# Fitting a nanobody to the helices of a sugar transporter subunit

The surface this nanobody covers is almost entirely helical, with a small hydrophobic patch set among acidic side chains and a few basic ones. It belongs to subunit IIA of the PTS lactose/cellobiose transporter from Enterobacterales.

Target sequence: MDMEATVMELIINAGESRSLAMQALQAARKGVWQDVDRLMQDAADAAKRAHDVQTMLIGMAEGCGKV

Starting nanobody: QVQLVESGGGLVQAGDSLRLSCAASGRTDSPYFMGWFRQALGKEREFVAVISGYGGSTYYTDSVKGRFTISRDNAKNTVYLQMNSLKPEDTAVYYCARLGKNYHGGFYNEEAYDYWGQGTQVTVSS

Folding the sequences together gives this model.
């Protein structure tokens, strides 16, 4: 069971989502609107990956078959 | 369609350094997570390192932490693996891979990756 790696995986995907959202804000302030749409979509995709990893991590922490 | 081509492998002595490159070609829209795996003769392919698409975040298997560094140049669509302080145990075929669109966690599992290069041999003599 690789729980430490999965925790880091969650952190990486959540961090990427946040970083992309901040980059989209910077692009909007500069008026580079073609980048805003792409960066926001990529941020949403990273957030979905983080959610999927979180679900995997919860399943690992709960375990099964402990009877 | 995406093609990944590894290069930079070779024969070196223990303690030497070597830098692998993985050039991506074909139609790509956005940076993807990229990983390095390796397979020694007679063993299963194992995870080495991964780098995130935009943020440059990295993760390494324990046996290479502090010695290997994964990096990327998105302008060139290229990922690198800098391997320092090489040991005979690092002898393997090294593969780069791109994280798949059906990824639901486990970037250390080869099943998460859609595209693979053909590999480059690294041999470390004592």
């Amino acid at each position: 069971m690789d729980m430490e790696a999965t925790v880091m995986e969650l952190i990486i995907n959540a961090g990427e989502s946040r970083s992309l959202a901040m980059q989209a804000l910077q692009a909007a302030r500069k008026g580079v609107w073609q980048d805003v749409d792409r960066l926001m979509q990529d941020a949403a995709d990273a957030a979905k990956r983080a959610h999927d990893v979180q679900t995997m991590l919860i399943g690992m922490a709960e375990g099964c078959g402990k009877v | 369609q995406v093609q990944l081509v590894e290069s930079g492998g070779g024969l070196v002595q223990a303690g030497d350094s070597l830098r692998l490159s993985c050039a991506a070609s074909g139609r790509t829209d956005s940076p993807y997570f990229m990983g390095w795996f390796r397979q020694a003769l007679g063993k299963e392919r194992e995870f080495v390192a991964v780098i995130s698409g935009y943020g440059g975040s990295t993760y390494y298997t324990d046996s290479v932490k502090g010695r290997f560094t994964i990096s990327r140049d998105n302008a060139k669509n290229t990922v690198y693996l800098q391997m320092n302080s090489l040991k005979p145990e690092d002898t393997a075929v090294y593969y780069c891979a791109r994280l798949g669109k059906n990824y639901h966690g486990g970037f250390y599992n080869e099943e998460a990756y859609d595209y693979w290069g053909q590999g480059t041999q690294v041999t470390v003599s004592s």

All structures and outcomes here are computed predictions, untested in the lab. Residues are numbered sequentially along each chain, without an antibody numbering scheme.

At the start, the binder's CDR1 loop reaches target I12, E16 and D42. CDR2 stretches from target A5 and M8 across E16 to L20, while CDR3 gathers around target E9 and extends to D52. Each trial makes one or two swaps in the baseline, the best design so far.

## 1. What do F107I and Y108R do in CDR3?

Result: The pair is predicted to weaken binding sharply. Binder F107 rests against target E9 and I12, while Y108 lies on target A5 and hydrogen-bonds to T6. The variant cannot be placed reliably on the target. Losing these aromatic contacts is a plausible cause, though either swap could be responsible.

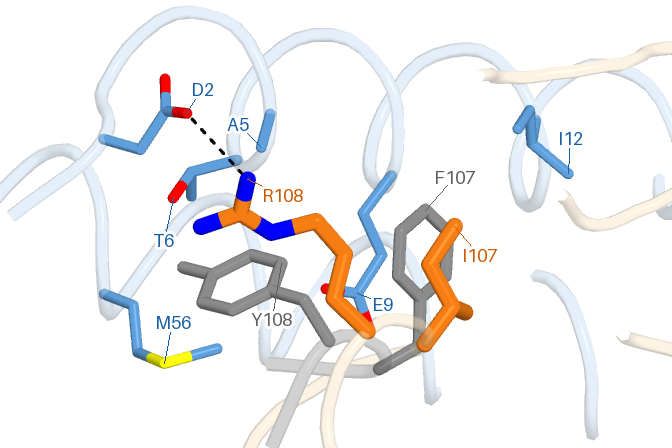
F107I and Y108R near target A5, T6, E9 and I12, with old side chains in gray, new ones in orange and target residues in blue. The close-ups each come from a single predicted structure, whose polar contacts are dashed; the text counts only contacts that most of the models share.

## 2. How do S52R and T58Y affect CDR2?

Result: The design ranks far lower. In the baseline, binder S52 hydrogen-bonds to target E16, and T58 only grazes target I12. Arginine might seem a natural partner for glutamate, but both replacements add considerable bulk and may crowd the loop. No trustworthy pose emerges to confirm this.

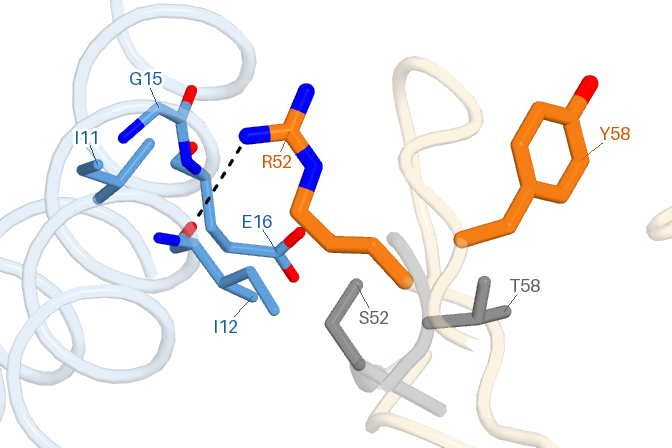
S52R and T58Y beside target I12, G15 and E16.

## 3. What happens when G55I adds a side chain?

Result: This swap is predicted to strengthen binding. The binder's glycine hardly meets target E16, whereas isoleucine settles against G15, E16 and S19 and makes a backbone hydrogen bond to E16. Binder S52 now packs against that glutamate too. The new side chain seems to cover unused helix surface, and G55I joins the baseline.

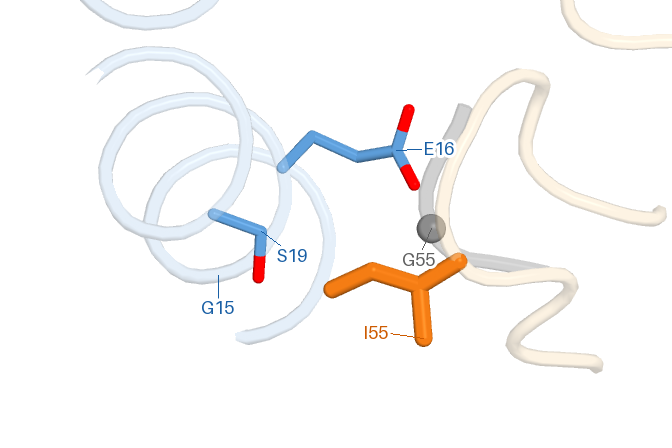
G55I with target G15, E16 and S19.

## 4. Does the extra methyl group of S52T matter?

Result: The variant is expected to be a much weaker binder. Threonine keeps the hydrogen bond to target E16 but packs against I12 instead of E16, and binder F33 gains contact with target N13. These modest shifts do not explain so large a drop, though the site may be too tight for a branched side chain.

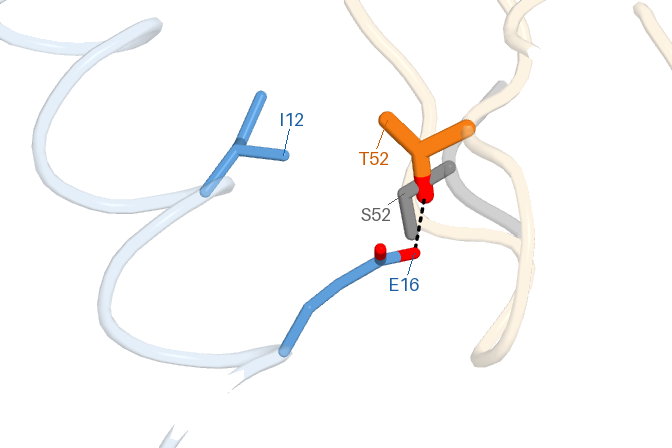
S52T next to target I12 and E16.

## 5. What comes of pairing G100P with H104K?

Result: The design ranks higher, and both swaps enter the baseline. Binder H104 hydrogen-bonds to target D52, and lysine turns this into a salt bridge, despite lying near the positive target K48. Position 100 has no lasting target contact either way, but proline may stiffen CDR3.

Elsewhere, binder K101 gains a backbone hydrogen bond to target R49 and binder F33 meets target N13, while binder G106 loses its backbone bond to target E9. Neither swap can be credited alone.

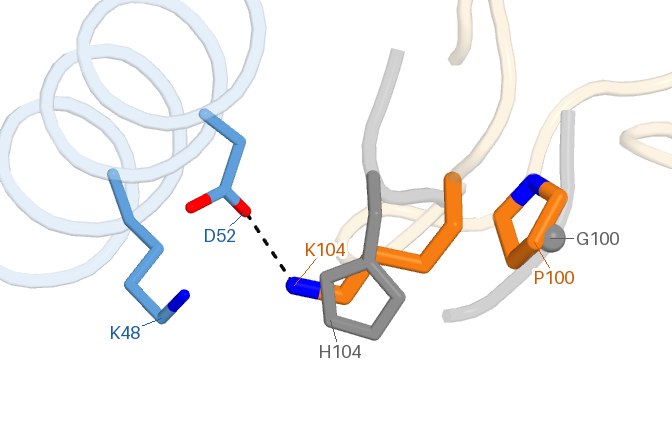
G100P and H104K, shown with target K48 and D52.

## 6. How does Y59K fare near the start of the target chain?

Result: Predicted binding weakens greatly. Binder Y59 lies against target A5 and M8. Lysine still touches both and adds a salt bridge to target E4, while binder K101 forms another with target D42. A broad ring probably covers this hydrophobic spot better than a flexible chain, and the new charge pairs do not compensate.

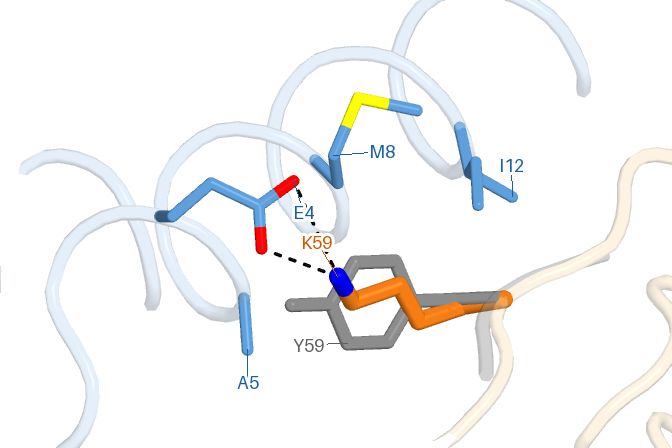
Y59K among target E4, A5, M8 and I12.

## 7. What do P31R and Y54V change together?

Result: The ranking is about level, so the baseline stays. Unlike proline, binder R31 reaches the target, forming a salt bridge with D42 while pressing against the like-charged R38. Valine at binder position 54 keeps the backbone bond to target E16 and the contact with L20, but gives up D42. That aspartate also loses binder S30 and gains binder K101, so gains and losses may cancel.

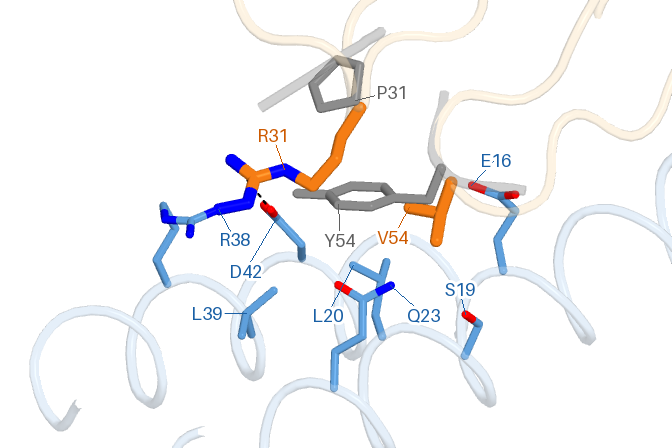
P31R and Y54V with target E16, L20, R38 and D42.

## 8. What does Y103K do beside an acidic residue?

Result: The swap is predicted to weaken binding. Binder Y103 hydrogen-bonds to target E9 and N13 and leans on E9 and R49. Lysine makes no salt bridge with E9 and merely brushes R49. Among other shifts, binder K104 loses its bridge to target D52. Tyrosine's ring and hydroxyl appear to suit this site better than a positive charge.

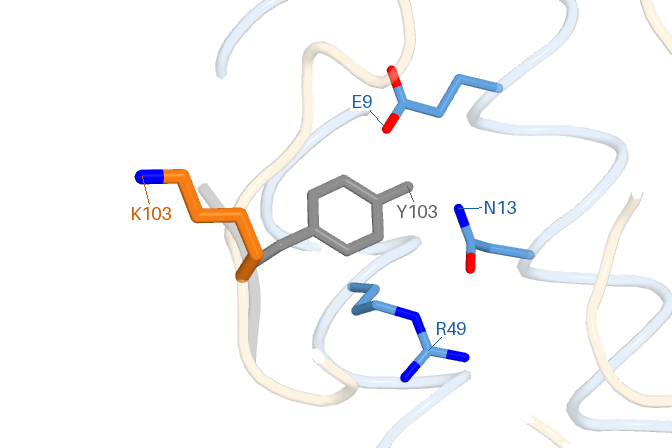
Y103K alongside target E9, N13 and R49.

## 9. Where do F33W and Y108G leave the design?

Result: It ranks far below the baseline. Binder F33 sits on target I12, N13 and E16, and Y108 covers target A5 and T6. Tryptophan may overfill the first site, while glycine strips the side chain from the second. The modelled complex is too uncertain to show either effect.

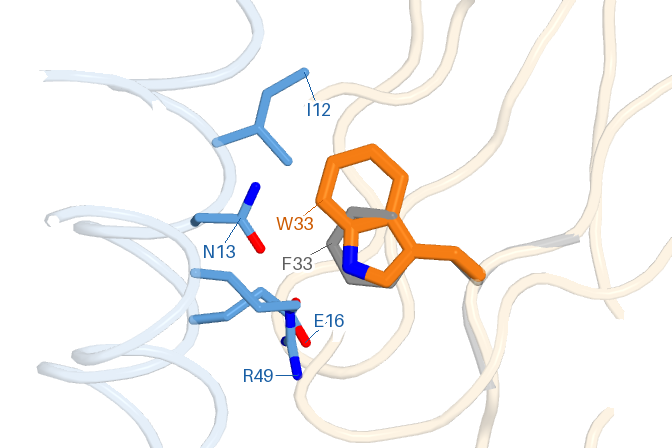
F33W, with the variant laid onto the earlier design's pose, near target I12, N13, E16 and R49.

## 10. How does the interface respond to F33Y and F107R?

Result: A much weaker binder is expected. Both of these binder phenylalanines touch target I12, and the swaps bring a hydroxyl and a charge to that hydrophobic contact. Burying polar groups there could be costly, although the variant has no dependable pose to inspect.

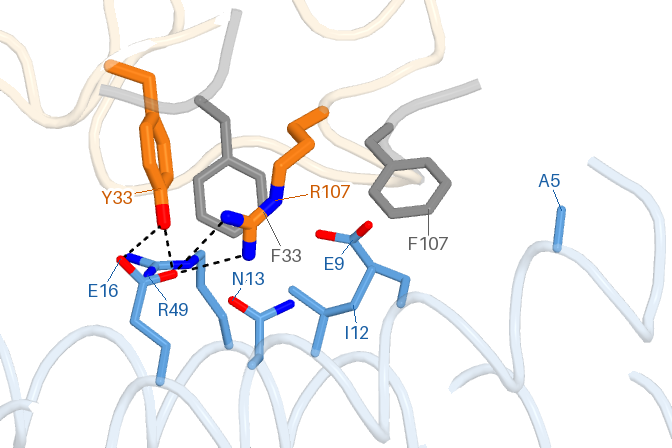
F33Y and F107R around target E9, I12, N13 and E16.

## 11. What does Y54V do by itself?

Result: Predicted binding is essentially unchanged, and the baseline keeps its tyrosine. As in trial 7, valine holds the backbone bond to target E16 and nestles against E16 and L20, without reaching D42. The tyrosine's contacts with target D42 therefore look dispensable.

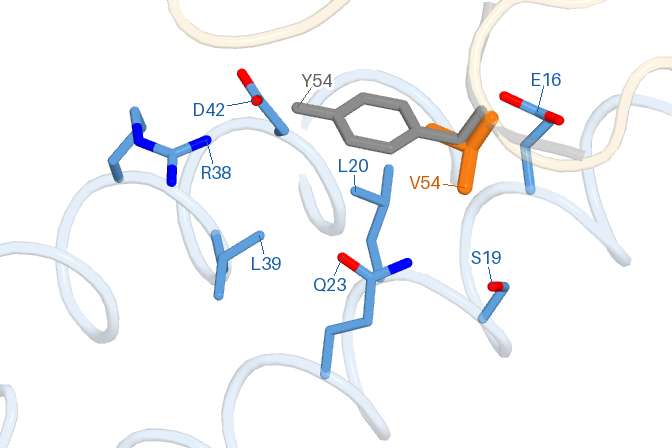
Y54V facing target E16, L20 and D42.

## 12. What follows from S52D with Y54T?

Result: The variant ranks much lower. Aspartate at binder position 52 replaces a hydrogen bond to target E16 with a nearby negative charge. Binder T54 still contacts target E16 and L20, but binder S30, F33 and I55 each lose a contact. Repulsion is a likely contributor, although the two swaps are not tested separately.

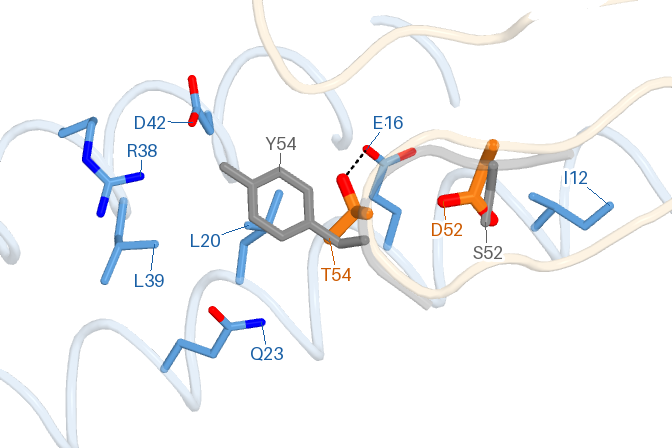
S52D and Y54T near target I12, E16 and L20.

## 13. How do the larger side chains of G53K and I55Y play out?

Result: Together they are predicted to weaken binding substantially. Binder K53, like the glycine before it, scarcely reaches target E16. Y55 keeps the backbone bond to E16 and rests on target G15 and S19, but no longer packs against E16. Binder S30 and K104 also lose their bonds to target D42 and D52, respectively, suggesting that the added bulk disturbs the wider fit.

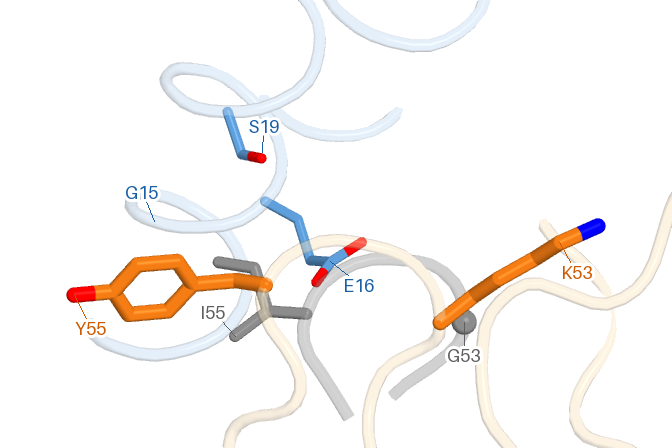
G53K and I55Y beside target G15, E16 and S19.

## 14. What does P31R do on its own?

Result: The ranking hardly moves, and the swap is not kept. Here neither proline nor arginine holds a steady contact with the target. Target D42 trades a hydrogen bond from binder S30 for a salt bridge with binder K101, apparently an even exchange.

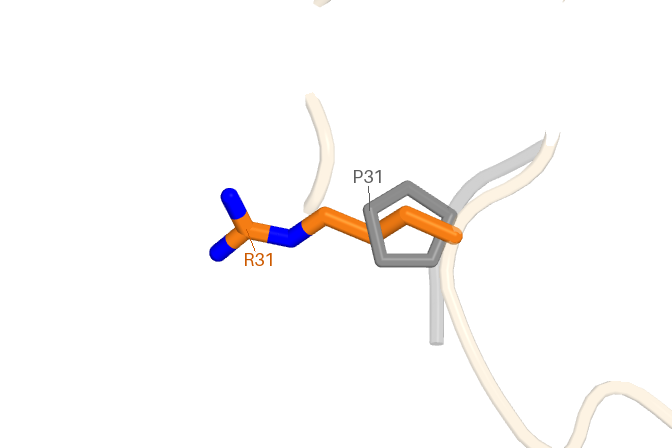
P31R, with no target residue close enough to be drawn.

## 15. What is the effect of I55V with N109R?

Result: The design is expected to be a stronger binder and becomes the baseline. Valine retains the packing and backbone bond at target E16 but releases G15 and S19. Binder position 109 makes no consistent target contact before or after.

Elsewhere, binder Y54 reaches target L39, binder K101 pairs with target D42, and binder G106 regains its backbone bond to target E9. Binder K104 loses its bridge to target D52. A small resettling of the loops may explain the gain, which cannot be assigned to either swap.

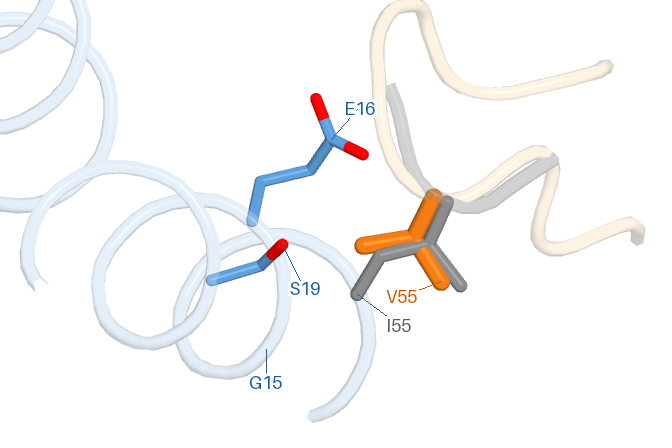
I55V with target G15, E16 and S19.

## 16. Does the longer reach of D29E make a difference?

Result: Predicted binding stays about the same, so the baseline stands. Binder D29 already lies against target R38 and makes a backbone hydrogen bond to it. Glutamate adds a salt bridge to R38 but approaches the negative target D35, and binder Y54 slips off target L39. These effects may offset one another.

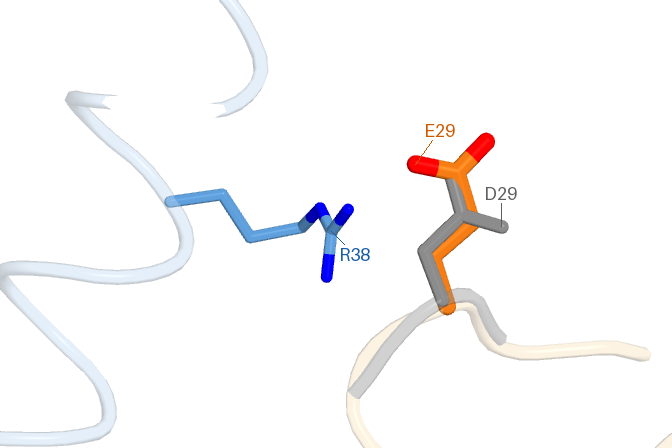
D29E next to target R38.

## What this target wants from a binder

The best design comes from trial 15 and ranks far above the start, with a confidently predicted interface. Relative to the starting nanobody, it carries G55V, G100P, H104K and N109R.

Final sequence: QVQLVESGGGLVQAGDSLRLSCAASGRTDSPYFMGWFRQALGKEREFVAVISGYVGSTYYTDSVKGRFTISRDNAKNTVYLQMNSLKPEDTAVYYCARLPKNYKGGFYREEAYDYWGQGTQVTVSS

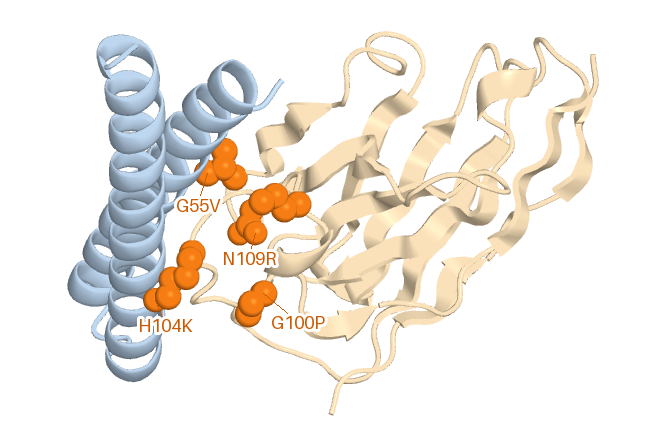
The whole final complex, with the target in pale blue, the binder in pale orange and side chains that differ from the start as orange spheres.

The predictions favor aromatic side chains along the target's first helix. Binder F33 and F107 cover target I12, binder Y59 covers target A5 and M8, and binder Y103 and Y108 supply hydrogen bonds to target E9, N13 and T6. The evidence is cleanest for Y59 and Y103, since the other rings are changed only in pairs.

Around target E16, they favor a small serine at binder position 52 and a branched hydrophobic residue, isoleucine or valine, at 55. Binder position 54 accepts tyrosine or valine, and positions 29 and 31 tolerate the swaps tried. Binder P100, K104 and R109 belong to favored combinations, but their individual worth is unknown.

The changes to avoid, on these predictions, are extra bulk or negative charge at binder position 52, large residues at 53 and 55 together, and lysine in place of Y59 or Y103. Acidic as this surface is, the modelled interface appears to depend more on close fit than on added salt bridges.